# Substitutions in a minibinder against an invasion associated locus B family protein

The target is an invasion associated locus B family protein from Alphaproteobacteria.

Target sequence: MNHSLEPNGAFPYLGTMKTRSLFFTALAITLFVSPLAHAKDDFVGTFGKWHVQTYVEGRSKVCLMWSQPEKSKGKYKRRGDIYAYVTQRPAKKRLNEISISIGYKFKKGSALSVSIGKSKHTMFTDGDTAWNRKPLDDAKMVKAMRAGAKMTVRGTSSRGTKTTDEFSLKGFTKAYAAMNQKCGIGKKKKKS

Starting binder sequence: QEVDLSKYSLKDQIEIVKNAIMILDFQKKMYEENNLEGKKEFMKLYKKYKPELQKLLKELEKQ

Computed backbone of the complex, before any changes:
């Protein structure tokens, strides 16, 4: 039992998690930023089951929203953290990128099956992550997620274990609006 | 930069730590997917801080 979790006391190993600000090339800047400092300074809000975060990638602002499953099925002793992400990279014109980190290495050549109400989506897999192939597929899936209540994903691990994970979509639309506001997406420029 | 968690409510402390864990996992994914320079240095930080954050989260959630 560790008293370092008292509200007024710093947790000792948090005090050793120092990140120094250094002048870097764009690719190196994130190496030395404390994860806690990032979480505090870049957090936008929680909307139902969805969390909105900003992030700096190189010199460009990135906005993302994320959630974790409410229910998970499958026989695993050690499974990594499971995330659903929607990421906006407006400086690179890469919008609505959906990815699912499944917490295991996918079976090579397998797909992740996604159900949102009556809507069906098939995502390709590489390593522990699934993506859509085209921006139009991302846009269709975001539209389904904004209209739906739950998202169910079904995958197969490299060891043959089949899993089912259910994400709540409660708060998705509000999170999506907040994320887009932070990245200036959907705004019309006034004037000339 | 150090974050002083004692300034936040328990609910906010839990959210801050969850977000920190998510950011580490997101950054790991970016380094792996893009084969970015500095991946080895990042993985040293990841291996050091992720277990510490997970332990802290468990302790906070017991309160």
């Amino acid at each position: 039992m560790n008293h370092s979790l008292e509200p007024n006391g710093a947790f000792p190993y948090l005090g050793t998690m120092k990140t120094r600000s250094l002048f870097f090339t764009a690719l190196a800047i994130t190496l030395f930023v404390s994860p806690l400092a990032h979480a505090k300074d870049d957090f936008v809000g929680t909307f139902g089951k969805w969390h909105v975060q900003t992030y700096v990638e190189g010199r460009s602002k990135v906005c993302l929203m994320w959630s974790q499953p409410e229910k998970s099925k499958g026989k695993y002793k050690r499974r990594g953290d499971i995330y659903a992400y929607v990421t906006q990279r407006p400086a690179k014109k890469r919008l609505n990128e959906i990815s699912i980190s499944i917490g295991y290495k996918f079976k090579k050549g397998s797909a992740l099956s996604v159900s949102i109400g009556k809507s069906k989506h098939t995502m390709f897999t590489d390593g522990d992550t699934a993506w859509n192939r085209k921006p139009l597929d991302d846009a269709k899936m975001v539209k389904a997620m904004r209209a739906g209540a739950k998202m169910t994903v079904r995958g197969t691990s490299s060891r043959g274990t089949k899993t089912t994970d259910e994400f709540s979509l409660k708060g998705f639309t509000k999170a999506y609006a907040a994320m887009n506001q932070k990245c200036g997406i959907g705004k019309k420029k006034k004037k000339s | 930069q150090e974050v002083d968690l004692s300034k936040y409510s328990l609910k906010d402390q839990i959210e801050i730590v969850k977000n920190a864990i998510m950011i580490l996992d997101f950054q790991k994914k970016m380094y792996e997917e893009n084969n970015l320079e500095g991946k080895k240095e990042f993985m040293k930080l990841y291996k050091k801080y992720k277990p510490e954050l997970q332990k802290l989260l468990k302790e906070l959630e017991k309160q």

All structures and binding outcomes described here are computed predictions, not measurements.

## Mutant 1

In comparison to the running best, here the starting design, the binder carrying methionine 22 to alanine, glutamine 27 to phenylalanine and glutamate 33 to lysine shows a predicted loss of affinity. All three positions lie in the binder's first helix. Originally, Met22 rests against target Gln53, Leu64, Trp66, Tyr83 and Tyr85, Gln27 against target Tyr55, and Glu33 against target Trp131. The mutant has no reliable pose, so its contacts cannot explain the loss.

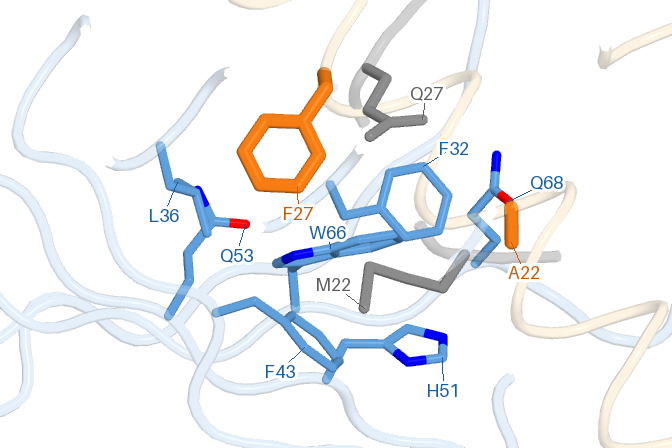
Methionine 22 to alanine and glutamine 27 to phenylalanine, with old side chains gray, new ones orange and target residues, including Phe43, Gln53 and Trp66, blue. Each close-up shows one of several predicted models, with close polar atoms joined by dashes; a bond that most other predictions lack is treated as absent in the text.

## Mutant 2

It would seem that methionine 22 to alanine, phenylalanine 26 to tyrosine and lysine 29 to methionine leave predicted affinity higher. Ala22 retains target Trp66 and Tyr83 and forms a backbone hydrogen bond with Tyr85. Tyr26 keeps the ring's packing on target Tyr55, Leu64 and Tyr85, adding a backbone hydrogen bond with Tyr85 and hydrogen bonds to Thr87 and Arg89. The uncharged Met29 extends from target Tyr85 and Thr129 to Ser99 and Trp131. Any of these could contribute, and all three substitutions are carried forward.

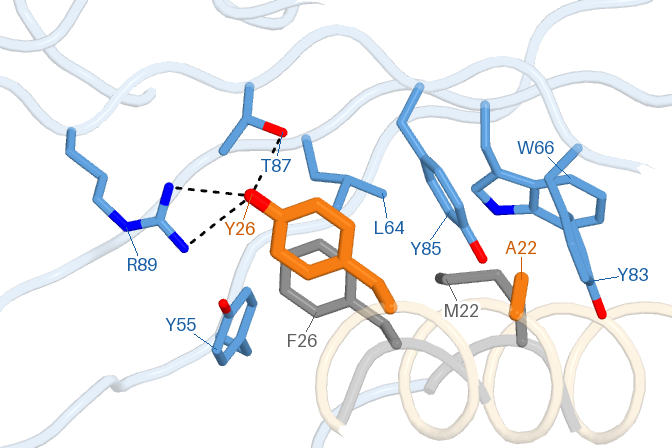
Phenylalanine 26 to tyrosine and methionine 22 to alanine, with target Tyr55, Trp66, Tyr85, Thr87 and Arg89.

## Mutant 3

With asparagine 19 to leucine, tyrosine 46 to methionine and tyrosine 49 to glutamate on the binder, predicted affinity decreases relative to the running best. Leu19, in the first helix, still contacts target Phe43, Gln53 and Trp66, but cannot reproduce the amide's hydrogen bond to Trp66, a plausible cost. In the second helix, position 46 stays unengaged and Glu49 meets target Pro35. The running best stands.

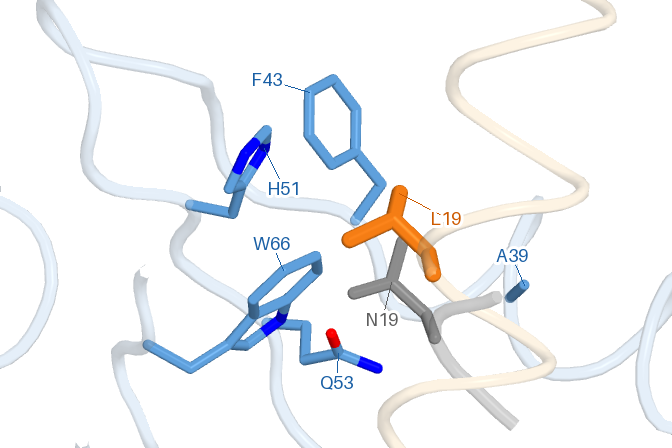
Asparagine 19 to leucine, with target Phe43, Gln53 and Trp66.

## Mutant 4

On a first reading of the prediction, tyrosine 26 to alanine seems to hurt binding severely. No dependable pose remains, and the mutant is dropped. A methyl group can neither cover target Tyr55, Leu64 and Tyr85 nor hydrogen bond to Thr87 and Arg89. Because the substitution is made alone, it marks binder Tyr26 as a likely anchor.

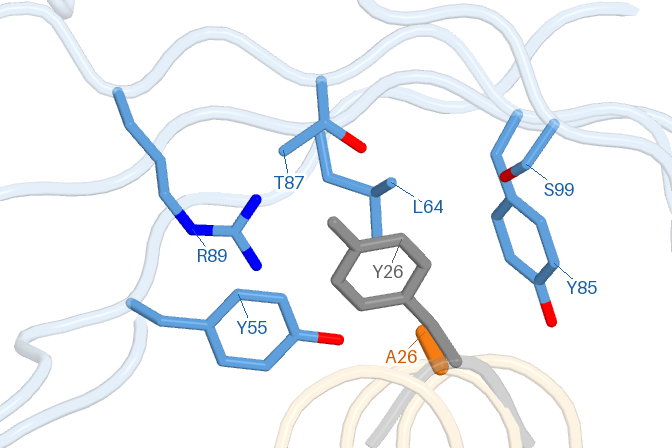
Tyrosine 26 to alanine, with target Tyr55, Leu64, Tyr85, Thr87 and Arg89.

## Mutant 5

The modelled complex between the target and the binder bearing glutamate 2 to tyrosine, lysine 18 to tryptophan and methionine 29 to isoleucine is likely far looser than with the running best. Beforehand, Glu2 in the N-terminal loop only grazes target Val33, Lys18 leans on target Trp66, and Met29 lies across target Tyr85, Ser99, Thr129 and Trp131. A bulky indole or a branched isoleucine might fit poorly, but without a trustworthy pose the cause is unresolved. None is kept.

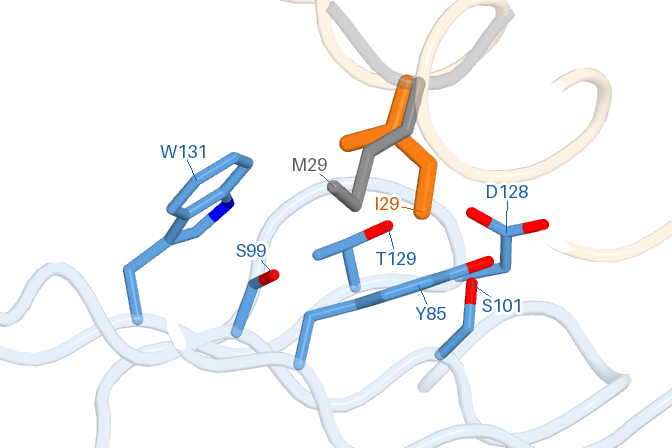
Methionine 29 to isoleucine, overlaid on the earlier pose, with target Tyr85, Ser99, Thr129 and Trp131.

## Mutant 6

In comparison to the running best, the binder carrying methionine 29 to leucine, leucine 45 to phenylalanine and lysine 50 to isoleucine shows essentially no change in predicted affinity. Leu29 holds target Thr129 and Trp131 but gives up Tyr85 and Ser99. In the second helix, Ile50 forfeits the salt bridge to target Asp81, while Phe45 gains packing on target Leu31, Phe32 and Pro35. Gains and losses may cancel, and the running best is unchanged.

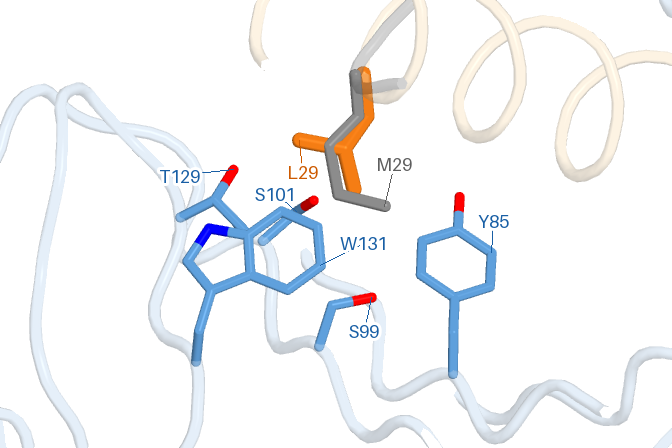
Methionine 29 to leucine, with target Tyr85, Ser99, Thr129 and Trp131.

## Mutant 7

It would seem that alanine 22 to serine, tyrosine 26 to phenylalanine and lysine 39 to glutamate leave predicted affinity much lower. Ser22 would bring a hydroxyl to target Trp66 and Tyr83, while Phe26 lacks the one that can reach target Thr87 and Arg89. Lys39, in the second helix, has no lasting target contact to lose. The mutant cannot be placed with confidence, so these explanations are tentative, and it is discarded.

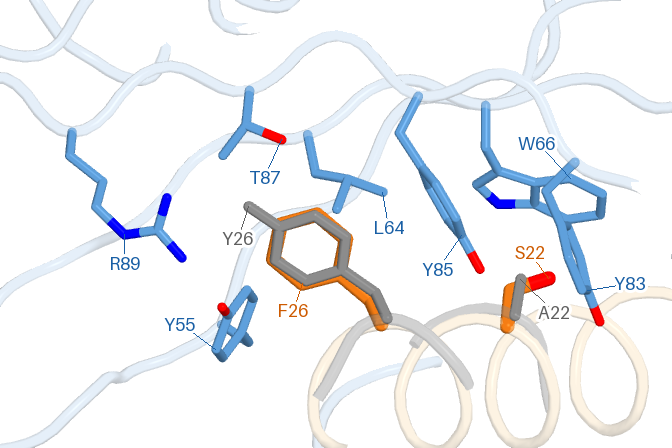
Tyrosine 26 to phenylalanine and alanine 22 to serine, overlaid on the earlier pose, with target Trp66, Tyr83, Thr87 and Arg89.

## Mutant 8

With tyrosine 8 to phenylalanine, alanine 20 to tyrosine and tyrosine 46 to phenylalanine on the binder, computed affinity falls below that of the running best. Phe8 preserves the loop's contact with target Lys40, and position 46 remains free of steady contacts. The clearest difference is in the first helix, where Ala20 nestles against target Pro35 and Leu36 but Tyr20 merely brushes Ala39. The ring may be too large for that space. The set is not retained.

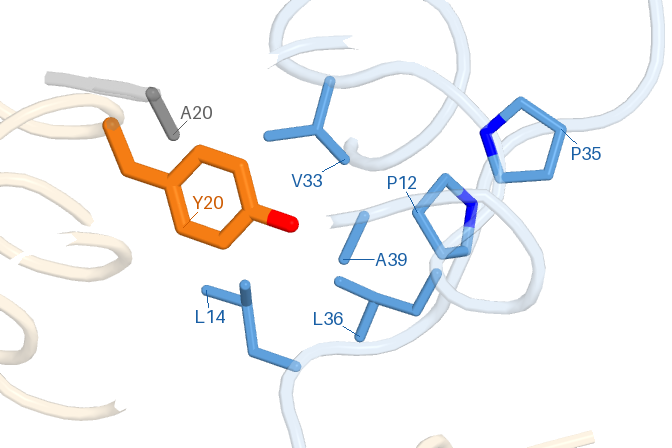
Alanine 20 to tyrosine, with target Pro35, Leu36 and Ala39.

## Mutant 9

A first look at the prediction for asparagine 19 to phenylalanine, tyrosine 26 to lysine and glutamate 41 to proline suggests that they hurt binding greatly. Phe19 adds contact with target His51 and a backbone hydrogen bond with Gln53, but loses the hydrogen bond to Trp66. Lys26 still bonds to target Thr87, yet abandons Tyr55 and brings positive charge close to Arg89. Pro41 makes no steady target contact but could distort the second helix. Each is a possible liability, and none is kept.

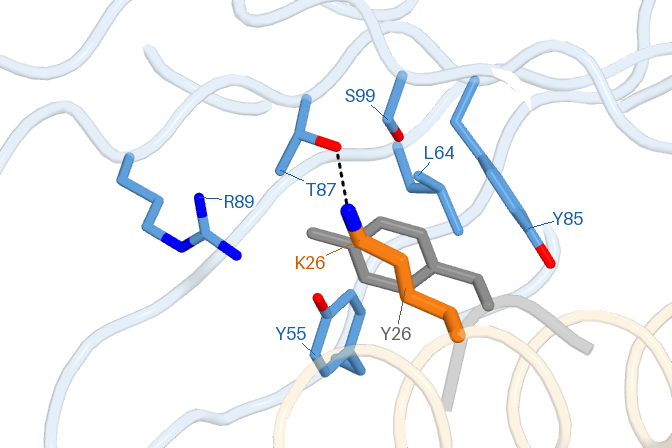
Tyrosine 26 to lysine, with target Tyr55, Leu64, Thr87 and Arg89.

## Mutant 10

The modelled complex with the binder bearing aspartate 25 to glutamate is likely no different in strength from that with the running best. The longer side chain, in the first helix, still lies against target Tyr83 and near the like-charged Asp81, but no longer hydrogen bonds to Tyr83. That bond appears dispensable. Asp25 stays.

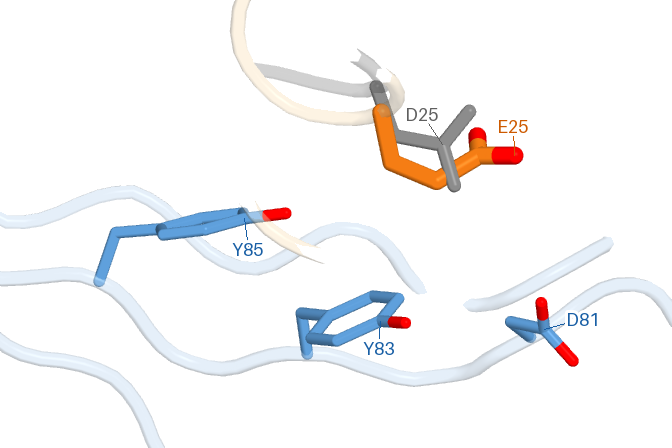
Aspartate 25 to glutamate, with target Asp81, Tyr83 and Tyr85.

## Mutant 11

In comparison to the running best, the binder carrying tyrosine 26 to phenylalanine, methionine 29 to lysine and methionine 30 to arginine shows a predicted loss of affinity. Phe26 keeps its aromatic packing but loses the hydrogen bonds to target Tyr85, Thr87 and Arg89. Lys29 withdraws from target Ser99 and Trp131. Arg30 also leaves Trp131, forming a salt bridge with target Glu57 while approaching the like-charged Arg89. The new ion pair apparently does not compensate, and the running best stands.

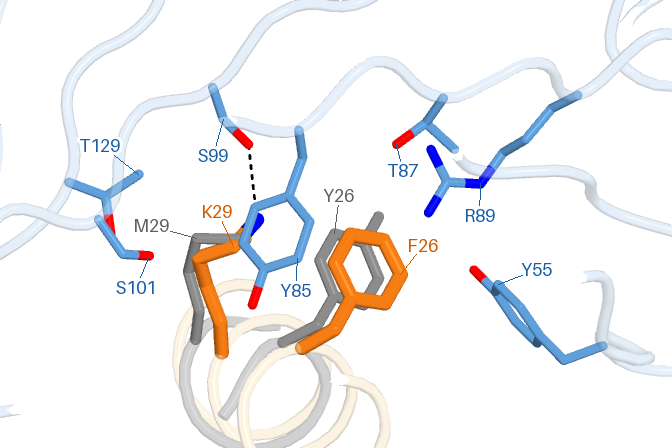
Tyrosine 26 to phenylalanine and methionine 29 to lysine, with target Tyr55, Tyr85, Thr87, Arg89 and Thr129.

## Mutant 12

It would seem that glutamate 33 to lysine leaves predicted affinity higher. Glu33 contacts target Trp131 but also sits against the negatively charged Asp126. Lys33 keeps the tryptophan contact and removes that pairing, so relief of repulsion is a reasonable inference. Mutant 1 contains the same substitution, but with two others and on a different background. Lys33 is carried forward.

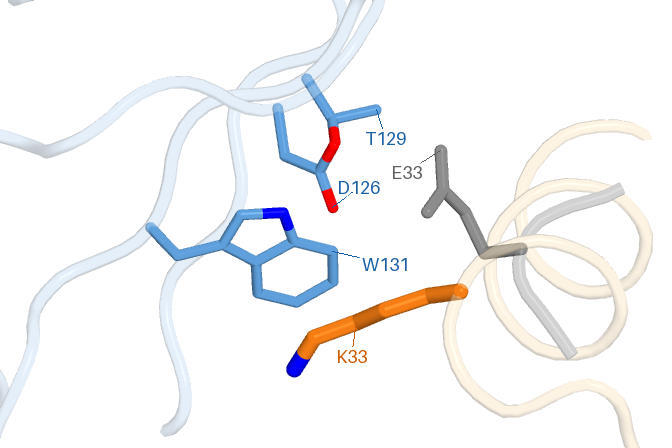
Glutamate 33 to lysine, with target Asp126, Thr129 and Trp131.

## Mutant 13

With aspartate 25 to phenylalanine on the binder, predicted affinity roughly matches the running best. The ring packs against target Tyr83 and Ser101, removing both the charge near Asp81 and the hydrogen bond to Tyr83. Elsewhere, binder Tyr46 gains a hydrogen bond to target Asp81, while binder Tyr8 and Met29 lose target Lys40 and Ser99, respectively. Position 25 appears permissive, and Asp25 is retained.

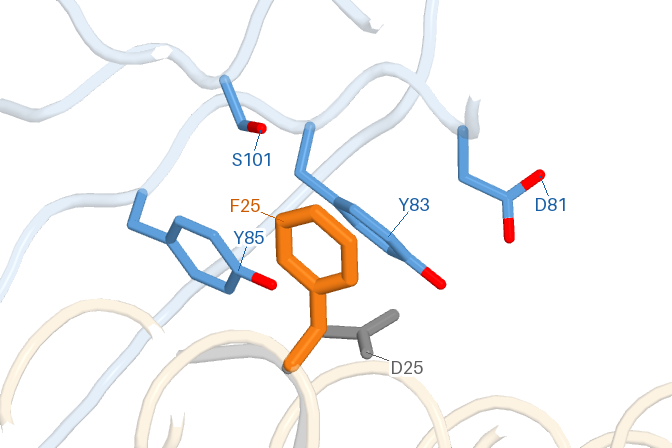
Aspartate 25 to phenylalanine, with target Asp81, Tyr83 and Ser101.

## Mutant 14

At first reading, alanine 22 to valine is predicted to hurt binding. The binder adopts a different pose, in which Val22 meets target Phe43 and His51 instead of Trp66, Tyr83 and Tyr85. The starting design accommodates a flexible methionine here, so branching next to the backbone may matter more than size alone. Ala22 stays.

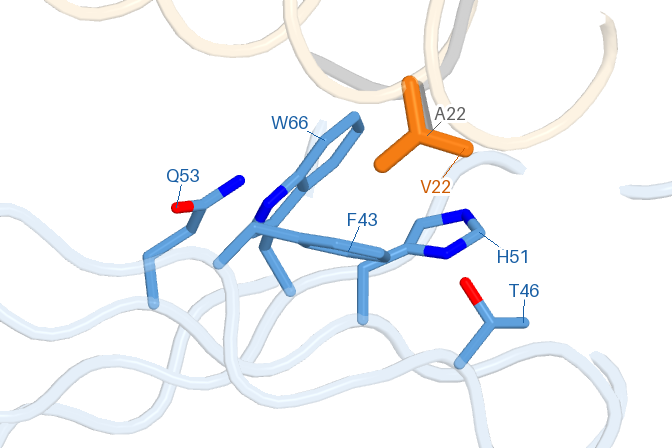
Alanine 22 to valine, with the old binder overlaid on the new pose beside target Phe43, His51 and Trp66.

## Mutant 15

The modelled complex with the binder bearing tyrosine 8 to arginine, serine 9 to asparagine and lysine 11 to arginine is likely looser than with the running best. Arg8 loses the tyrosine's contact with target Lys40, perhaps because both are positive, although mutant 13 sheds that contact without evident cost. Positions 9 and 11, in the loop and first helix, engage the target in neither design. The contacts explain little, and the mutant is set aside.

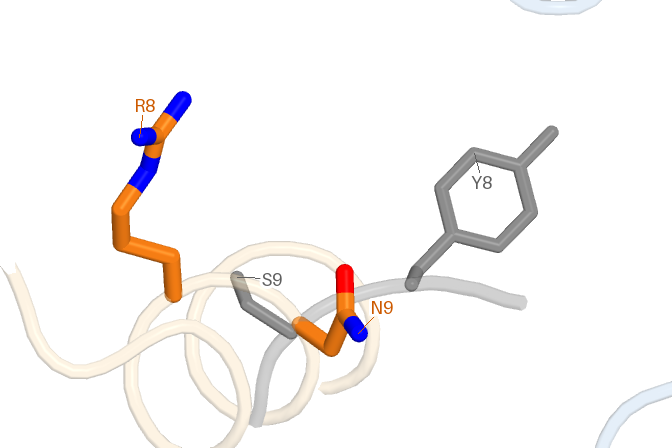
Tyrosine 8 to arginine and serine 9 to asparagine, with the old binder overlaid on the new pose and no target residue near enough to draw.

## Mutant 16

In comparison to the running best, the binder carrying valine 3 to isoleucine, isoleucine 23 to leucine and lysine 39 to leucine shows a predicted gain in affinity. Ile3 offers a larger hydrophobic group to the same target residues, Leu36 and Ala37. Leu23, in the first helix, exchanges target Gln53 and Leu64 for Tyr55, while Leu39 makes no steady contact. As the pose adjusts, binder Asn19 gains hydrogen bonding to target Gln53, which may contribute. Credit cannot be divided, and all three are carried forward.

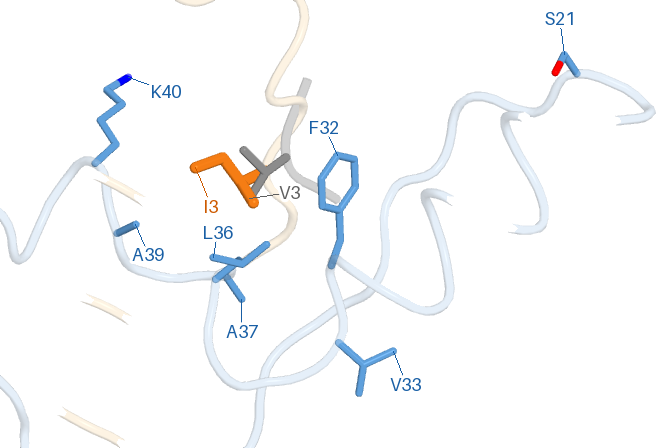
Valine 3 to isoleucine, with target Leu36, Ala37 and Lys40.

## Mutant 17

It would seem that valine 17 to tyrosine, glycine 38 to phenylalanine and phenylalanine 42 to tryptophan leave predicted affinity lower. Tyr17 packs against target Leu36, which the valine only skims. Phe38, in the loop between the helices, makes no steady contact, and Trp42 loses a marginal one with target Phe11. These contacts do not account for the decline, though replacing a loop glycine could strain the binder. None is kept.

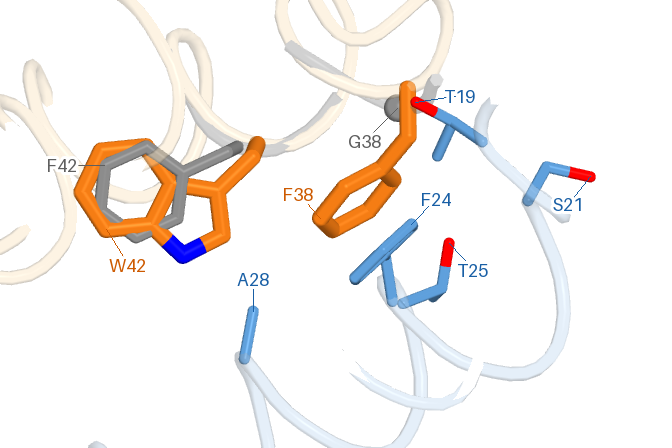
Phenylalanine 42 to tryptophan and glycine 38 to phenylalanine, with the old binder overlaid on the new pose near target Thr19, Phe24 and Thr25.

## Overall best design and favored features

Mutant 16, which incorporates mutants 2 and 12, is the best overall. It has a confidently modelled interface and is predicted to bind far better than the starting design.

Final binder sequence: QEIDLSKYSLKDQIEIVKNAIALLDYQKMMYEKNNLEGLKEFMKLYKKYKPELQKLLKELEKQ

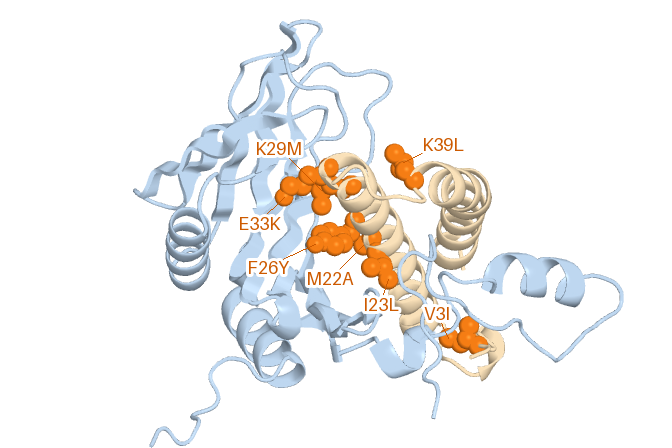
The final complex, with the target pale blue, the binder pale orange and side chains that differ from the start as orange spheres.

The predictions favor a binder whose first helix lies across the target's strands. Its clearest anchor is Tyr26, which combines ring packing on target Tyr55, Leu64 and Tyr85 with hydrogen bonds to Thr87 and Arg89. Position 22 suits a small alanine against target Trp66 and Tyr83, and position 33 suits lysine, which in the final model packs on target Trp131 and forms a salt bridge with Glu97, despite nearby Arg94.

Evidence from combined substitutions also favors an amide at position 19 for target Gln53 and Trp66, and flexible hydrophobic side chains at 29 and 30 for target Trp131. Binder Ile3 and Leu23 add hydrophobic contacts, while binder Glu15 hydrogen bonds to target Thr46 and His51. Position 25 tolerates either an acid or phenylalanine.

The predictions disfavor truncating Tyr26, valine at 22 and glutamate at 33. With less certainty, they also disfavor phenylalanine or lysine at 26, a bulky ring at 20, and hydrophobic replacements for Asn19.